# Antibody mutations at a helical site on a bacterial cytoplasmic protein

The site on this bacterial cytoplasmic protein poses a mixed chemical problem. Its helices present leucine, valine and methionine side chains next to glutamates and an asparagine, so an antibody has to cover a nonpolar surface while accommodating polar groups that are costly to remove from water.

Target sequence: MPNTADKQTSPQQELIDAINQIMPFGKYQGRRLLELPEPYLVWFHKEGFPNNKLGRQLALIYEVKLNGLEGMLKPLLKRKAPK

Starting antibody Fv: VH: QVQLVQSGAEVKKPGSSVKVSCKASGYTSIFSLISWVRQAPGQGLEYLGYINPSDGETNYNEKFKGRVTITADKSTSTAYMELSSLRSEDTAVYYCARSLFILGKITIGTVWGQGTMVTVSS VL: DVVMTQSPLSLPVTLGQPASISCRSSQSLLSSDGTTYLNWFQQRPGQSPRRLIYKVSNRSSGVPDRFSGSGSGTDFTLKISRVEAEDVGVYYCMQNLQLPLTFGQGTKLEIK

Structure prediction before any mutation:
């Protein structure tokens, strides 16, 4: 049986994963999703988010920014690895 | 594209109940709530409460607790607000709105239903 | 509950002139996370409300830059630098620091 710590993603962990996901393409490739500009996410929403996990994460970040909640999430951003 | 479409206007007698529907389309997540807000004619906005359709969690403004019930049907993507023991002062436009719940904060933002006029008269 | 108090409640304004609406909260809206949870909504005649401003001063997407918000703690202001005909409607402040969400009484803006 999976335990909740190992295989079942909590709502908080799902949120942490989304904000820290790296944008893999486009104008802002390489940025964490939380760091994408709101106008870009508005444009992306109008064009349609991908029908996959990244798209659902982008949609979540879109709503977070449109509702002014990104400030409370900034402390959950992970440090970038040294180059 | 998130959209909320509400049921049509209702005329009710005092003492009866009304149930307003709010059908959601477009993206949703476990952080998505449906909030309900009302506005009496010529008056301001008043928050009623919310439901999280993903787990059924509700929260009610204490002013309305005991008379308001908010439910959701995930199979039809529809939320409902039921107000019982209607009085003339419950005459209002009832709105549903998309809310987001993140780490203890709830907001109402960009997506509202078109509103449902509920008239309570004898 | 956090009480939100607006002034004025009625605001006749000349087309092209500035407008200013005040909102006061019964307690500070500043959270320990450093964010102040104060919003402004606009409701045009016959329409659903829409959010104009969040976090005191941030414009929602599609909101003209003639709308600006300012303030801190318990005192907040919405300004329209040059009022246009489409700005007619009722403006509400709203706090989302805590439940229940609460709105000001509304300020009805009219062209005189």
């Amino acid at each position: 049986m999976p335990n909740t710590a190992d295989k079942q993603t909590s709502p908080q962990q799902e949120l942490i994963d989304a904000i820290n996901q790296i944008m893999p393409f486009g104008k802002y490739q390489g940025r964490r999703l939380l760091e994408l500009p709101e106008p870009y996410l508005v444009w992306f929403h109008k064009e349609g988010f991908p029908n996959n996990k990244l798209g659902r994460q982008l949609a979540l970040i879109y709503e977070v920014k449109l509702n002014g909640l990104e400030g409370m999430l900034k402390p959950l951003l992970k440090r970038k690895a040294p180059k | 594209q998130v959209q909320l479409v509400q049921s049509g206007a209702e005329v009710k007698k005092p003492g009866s109940s009304v149930k307003v529907s709010c059908k959601a389309s477009g993206y949703t997540s476990i952080f998505s709530l449906i909030s309900w807000v009302r506005q009496a004619p010529g008056q301001g906005l008043e928050y009623l409460g919310y439901i999280n359709p993903s787990d059924g969690e509700t929260n009610y403004n204490e002013k309305f607790k005991g008379r308001v019930t908010i439910t959701a049907d995930k199979s039809t993507s529809t939320a409902y607000m039921e107000l019982s023991s209607l009085r003339s002062e419950d005459t209002a436009v009832y709105y549903c709105a998309r809310s987001l719940f993140i780490l203890g904060k709830i907001t109402i933002g960009t997506v509202w239903g078109q509103g449902t006029m509920v008239t309570v008269s004898s | 509950d956090v009480v939100m108090t607006q002034s004025p409640l009625s605001l006749p304004v000349t087309l092209g002139q500035p407008a200013s609406i005040s909102c006061r909260s019964s307690q500070s809206l500043l959270s320990s996370d450093g964010t102040t949870y104060l919003n402004w909504f606009q409701q045009r005649p016959g329409q659903s409300p829409r959010r104009l401003i969040y976090k005191v001063s941030n414009r929602s997407s599609g909101v003209p830059d003639r709308f600006s918000g300012s303030g801190s703690g318990t005192d907040f202001t919405l300004k329209i630098s040059r009022v246009e005909a489409e700005d007619v409607g009722v403006y509400y402040c709203m706090q989302n620091l805590q439940l229940p969400l609460t709105f000001g009484q509304g300020t009805k803006l009219e062209i005189k």

All structures and outcomes are computed, and statements about binding describe predicted interface quality without support from experiment. Numbering is sequential along each chain and follows no antibody scheme. Antibody residues are marked heavy or light, and all others belong to the target.

In the starting design, heavy L100, I102 and L103 of CDR-H3 cover a patch that includes target L15, V64, L69, M72 and L73, while heavy R98 forms a salt bridge with target E63. CDR-H1 reaches target P11 and L60, and the light chain meets the stretch from target L66 to G68.

## Heavy G109Y

Heavy G109Y, in CDR-H3, is inferior to the starting design by the score. The glycine only grazes target N67, and the tyrosine design cannot be placed reliably. There may be too little room for a ring, although no contacts are available to confirm this. Glycine stays.

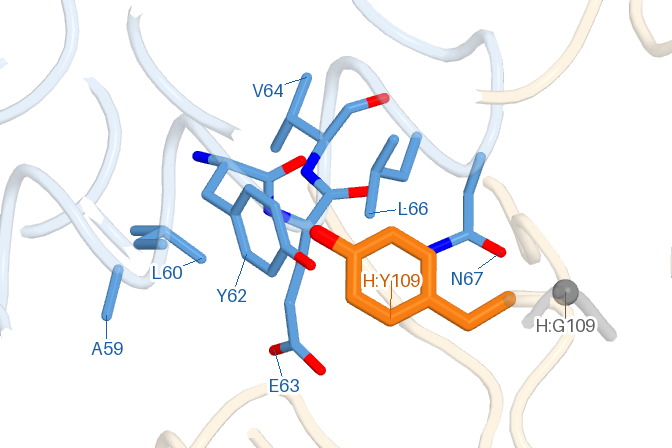
Heavy G109Y is overlaid on the earlier pose near target E63, L66 and N67, with the old side chain gray, the new one orange and target residues blue. The close-ups each come from a single predicted structure, whose polar contacts are dashed; the text follows the consensus of the predictions, so the two can differ.

## Heavy I30R

Heavy I30R, in CDR-H1, is computed to be favorable and gives the best design so far. Isoleucine rests against target P11. Arginine keeps that contact, hydrogen bonds to the backbone of target T9 and forms a salt bridge with target E14, which heavy F31 now also touches. The likely advantage is a side chain whose stem covers the proline while its charged tip reaches polar partners.

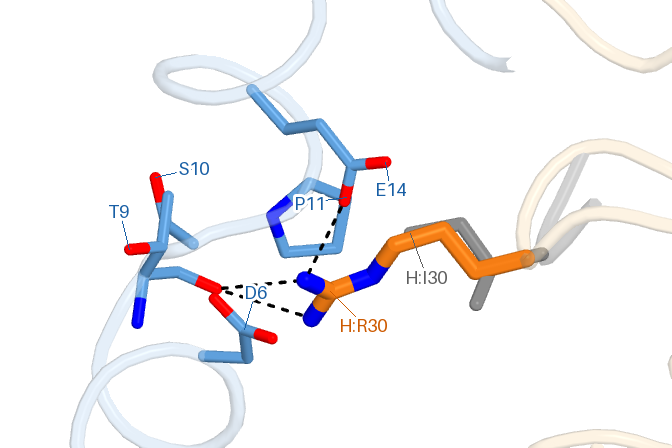
Heavy I30R is shown with target T9, P11 and E14.

## Light Y37W

With light Y37W in CDR-L1, the design is superior by the score, and the mutation is carried forward. Tyrosine only skims target G68, L69 and M72, whereas tryptophan lies against L69 and M72. Light K55 also gains a hydrogen bond to the backbone of target G68. The larger ring probably closes a gap over the nonpolar patch.

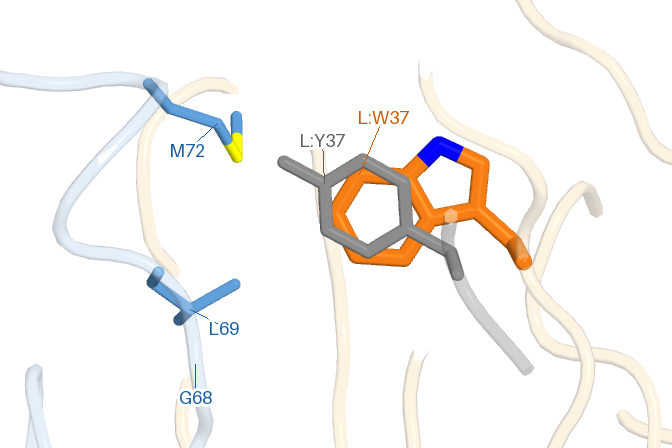
Light Y37W is shown with target G68, L69 and M72.

## Light L30V

Light L30V leaves the score about level with that of the best design so far. Neither side chain at this CDR-L1 position keeps in contact with the target, which may explain why shortening it matters little. Leucine is retained.

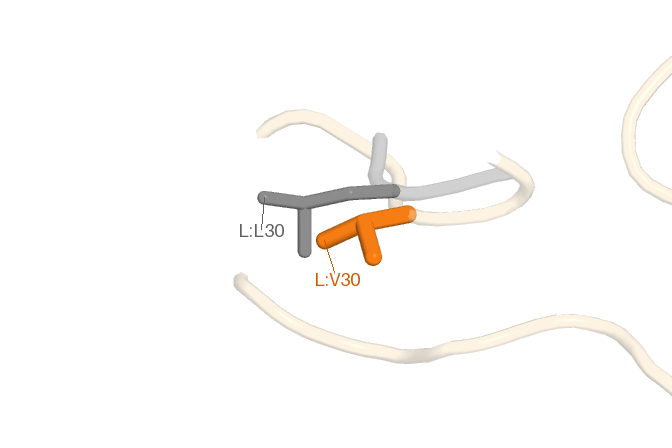
Light L30V is shown with no target residue near enough to draw.

## Light T35D

Light T35D, also in CDR-L1, is computed to be roughly neutral and is not kept. Neither threonine nor aspartate has a lasting partner on the target, so the added negative charge appears to have little bearing on the interface.

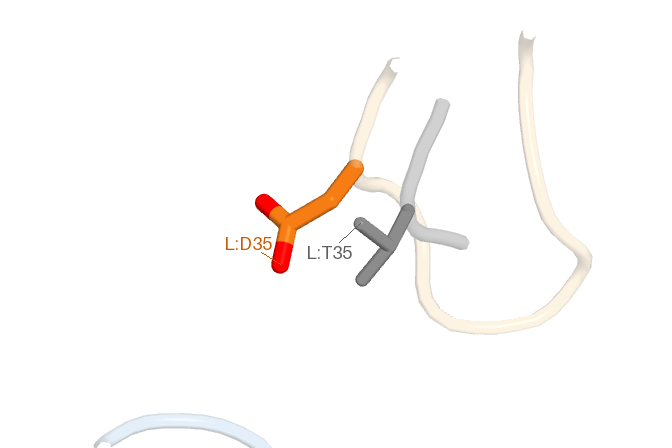
Light T35D is shown with no target residue in close range.

## Heavy I108E

Heavy I108E is computed to be unfavorable, so isoleucine stays. This CDR-H3 position makes no persistent target contact in either design, but heavy L100 loses its contact with target N67. The effect may be indirect, with a charge in place of a nonpolar side chain unsettling the loop.

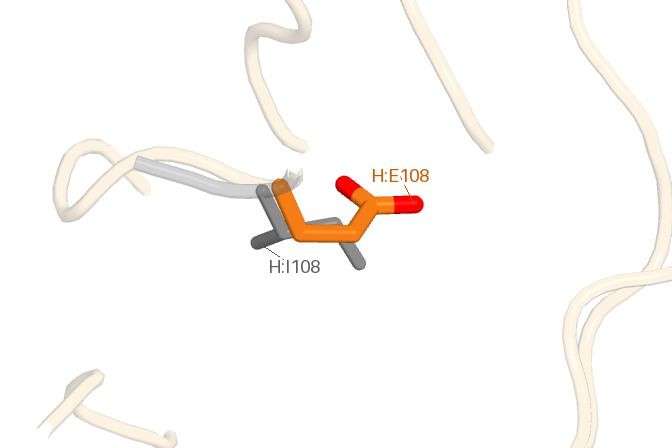
Heavy I108E is shown with the target too distant to be drawn.

## Heavy L103W

The design carrying heavy L103W is inferior by the score and is set aside. Leucine at this CDR-H3 position touches target L15, M72 and L73. Tryptophan keeps these partners and extends to target L76. Elsewhere, heavy Q1 gains contact with target H45, and heavy F31 loses contact with target E14. The contacts do not clearly explain the result, though the bulky ring may shift how the antibody sits.

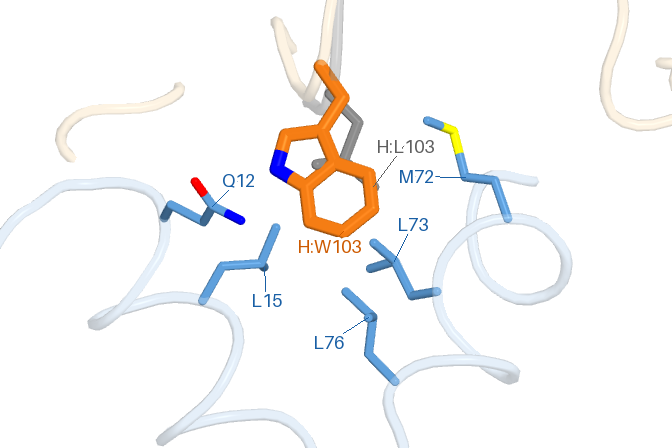
Heavy L103W is shown with target L15, M72, L73 and L76.

## Heavy L100H

Heavy L100H, in CDR-H3, is computed to be strongly unfavorable, and leucine is retained. Leucine sits among target E63, V64, N67 and L69. Histidine hydrogen bonds to E63 and still touches N67 and L69, but loses V64. Heavy K105 also parts from target M72, and heavy T107 from target L69. The new hydrogen bond apparently cannot repay the cost of putting a flat, polar ring in a spot that suits leucine.

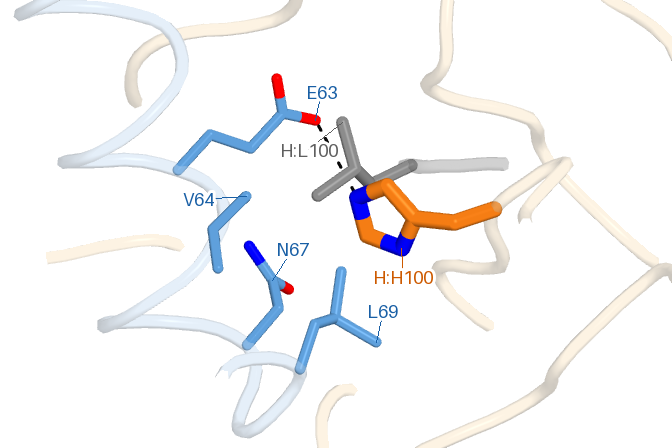
Heavy L100H is shown with target E63, V64, N67 and L69.

## Heavy Y27W, R30N and L103V

Together, heavy Y27W, R30N and L103V give a design far inferior by the score, and none is kept. In CDR-H1, heavy Y27 lies against target A59, Y62 and E63, while tryptophan finds no stable contact. Heavy N30 hydrogen bonds to target E14 but gives up the salt bridge and the contacts with target T9 and P11.

In CDR-H3, the shorter heavy V103 retains target M72 but loses L15 and L73, and heavy L100 loses target V64. The interface thins in several places, so the decline cannot be assigned to one mutation.

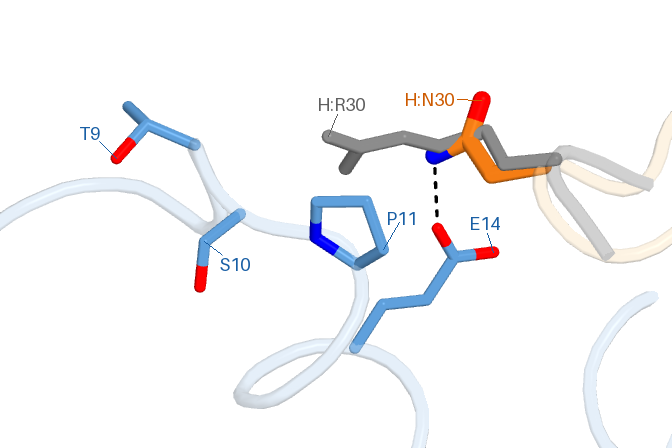
Heavy R30N is shown with target T9, S10, P11 and E14.

## Heavy L100K

Heavy L100K is computed to be highly unfavorable and is not adopted. The lysine design has no dependable pose to compare with leucine's packing on target E63, V64, N67 and L69. Although target E63 offers an opposite charge, this result and the histidine result both suggest that the position needs a nonpolar side chain.

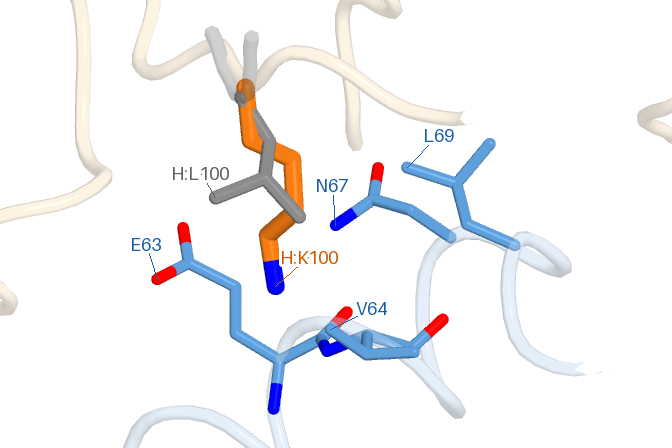
Heavy L100K is overlaid on the earlier pose with target E63, V64, N67 and L69.

## Heavy S32H, K105R and T107V

The combination of heavy S32H, K105R and T107V is superior by the score and becomes the best design so far. In CDR-H1, heavy S32 hardly reaches target E63, whereas histidine lies against it and forms a hydrogen bond. In CDR-H3, heavy R105 touches target M72 as lysine does. Heavy V107 keeps threonine's packing on target N67 and L69 but lacks its hydrogen bond to N67. Heavy L100 also loses contact with target V64.

The gain could come from the added partner for target E63 or from a less polar neighbor for target L69, but no design separates these effects.

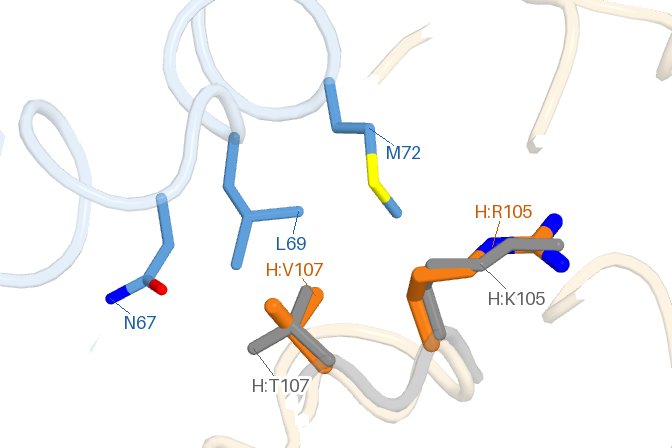
Heavy T107V and K105R are shown with target N67, L69 and M72.

## Light Y54G

The framework mutation light Y54G is computed to be unfavorable, and tyrosine stays. Its ring covers target N67 and G68, while glycine makes no sustained contact. Heavy Y27 also loses its contact with target E63. The ring probably supports this edge of the interface, where the target's glycine leaves the backbone accessible.

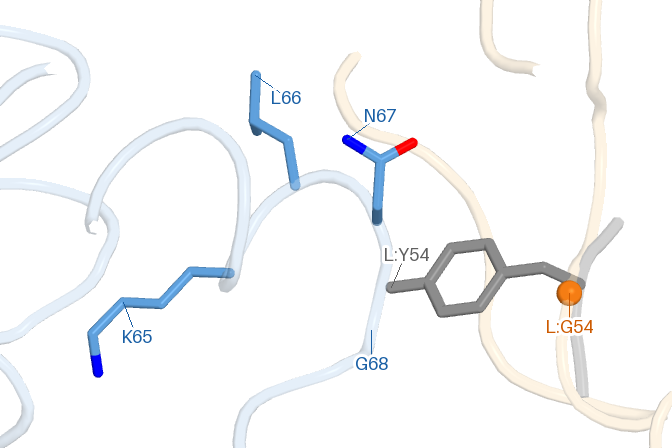
Light Y54G is shown with target K65, L66, N67 and G68.

## Heavy Y27D

By the score, heavy Y27D is about equal to the best design so far, and it is not carried forward. Tyrosine touches target A59 and E63, and aspartate has no regular contact with the target. The ring's packing therefore seems to contribute little, even though it lies in the interface.

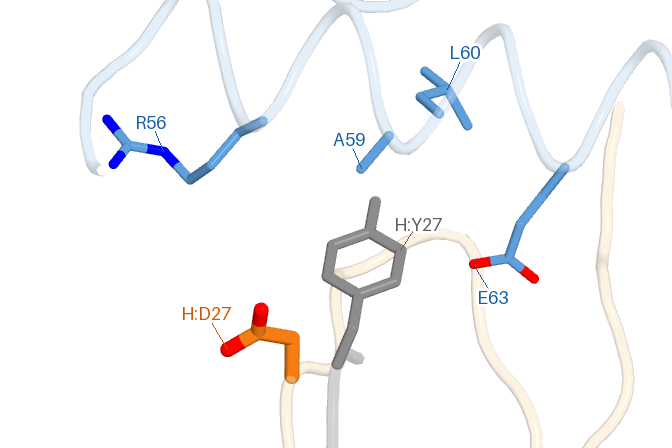
Heavy Y27D is shown with target R56, A59, L60 and E63.

## Heavy H32R and L100T with light Y54N

Heavy H32R, heavy L100T and light Y54N are together computed to be strongly unfavorable, and all are dropped. Beforehand, heavy H32 hydrogen bonds to target E63, heavy L100 touches target E63, N67 and L69, and light Y54 covers target N67 and G68. The mutated design cannot be positioned with confidence. The outcome agrees with the earlier losses at heavy position 100 and light position 54, but each mutation's share is unknown.

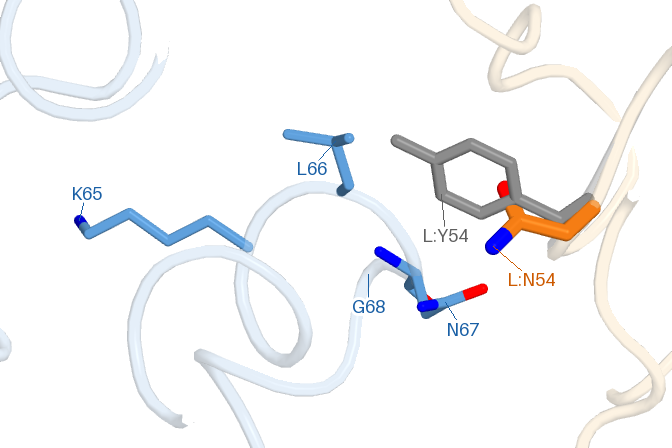
Light Y54N is overlaid on the earlier pose with target K65, L66, N67 and G68.

## Heavy R30L, F31N and V107P

A design with heavy R30L, F31N and V107P is far inferior by the score and is not kept. Heavy L30 touches target T9, S10, P11 and E14 and hydrogen bonds to E14 through its own backbone, but the salt bridge is gone. Heavy N31 hydrogen bonds to target E14 and the backbone of P11, giving up phenylalanine's packing on target L15 and L60. Heavy P107 keeps target N67 and loses L69.

Neighboring contacts also shift. Among other changes, heavy S29 gains a hydrogen bond to target E14, and heavy L103 parts from target L15. The new hydrogen bonds plausibly fail to offset the lost charge pairing and nonpolar cover, and proline may distort CDR-H3, but the causes cannot be separated.

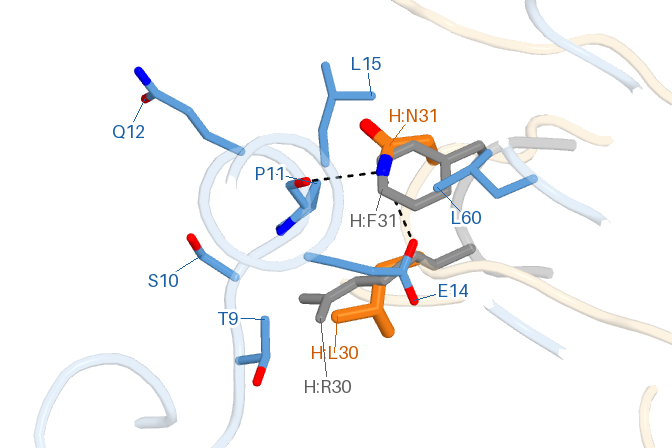
Heavy R30L and F31N are shown with target T9, P11, E14, L15 and L60.

## The final design and what the target favors

The best design overall carries heavy I30R, S32H, K105R and T107V with light Y37W. It is far superior to the starting design by the score, and its interface is predicted with confidence.

Final sequence: VH: QVQLVQSGAEVKKPGSSVKVSCKASGYTSRFHLISWVRQAPGQGLEYLGYINPSDGETNYNEKFKGRVTITADKSTSTAYMELSSLRSEDTAVYYCARSLFILGRIVIGTVWGQGTMVTVSS VL: DVVMTQSPLSLPVTLGQPASISCRSSQSLLSSDGTTWLNWFQQRPGQSPRRLIYKVSNRSSGVPDRFSGSGSGTDFTLKISRVEAEDVGVYYCMQNLQLPLTFGQGTKLEIK

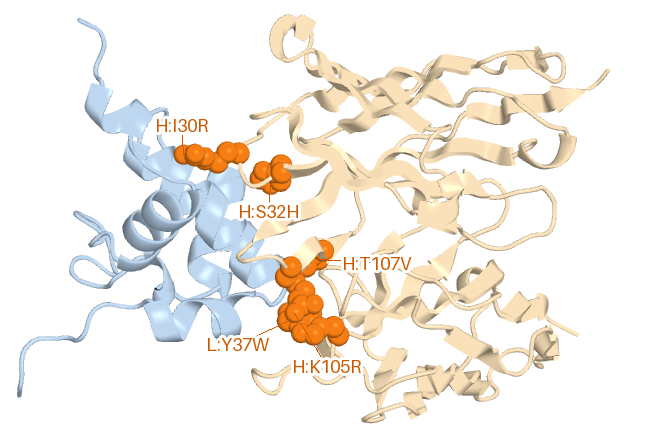
The whole final complex is shown with the target pale blue, the antibody pale orange and the side chains that differ from the start as orange spheres.

The predictions favor nonpolar cover over target L15, L60, L69, M72 and L73, supplied by heavy F31, L100, I102, L103 and V107 and by light W37. The preferred size depends on position: tryptophan is favored over tyrosine at light 37, but leucine over tryptophan at heavy 103.

Around this patch, the favored design pairs the target's polar groups. Arginine at heavy 30 reaches target E14, and heavy R98 and H32 engage target E63, although neither of the latter is tested alone. Along target L66 to G68, light R51 and K55 supply hydrogen bonds, and light 54 does better with its aromatic ring than without it.

The predictions argue most strongly against a polar or charged replacement for heavy L100. They also disfavor tyrosine at heavy 109, glutamate at heavy 108, and combinations that give up both the salt bridge to target E14 and packing on the nonpolar patch, even when new hydrogen bonds form.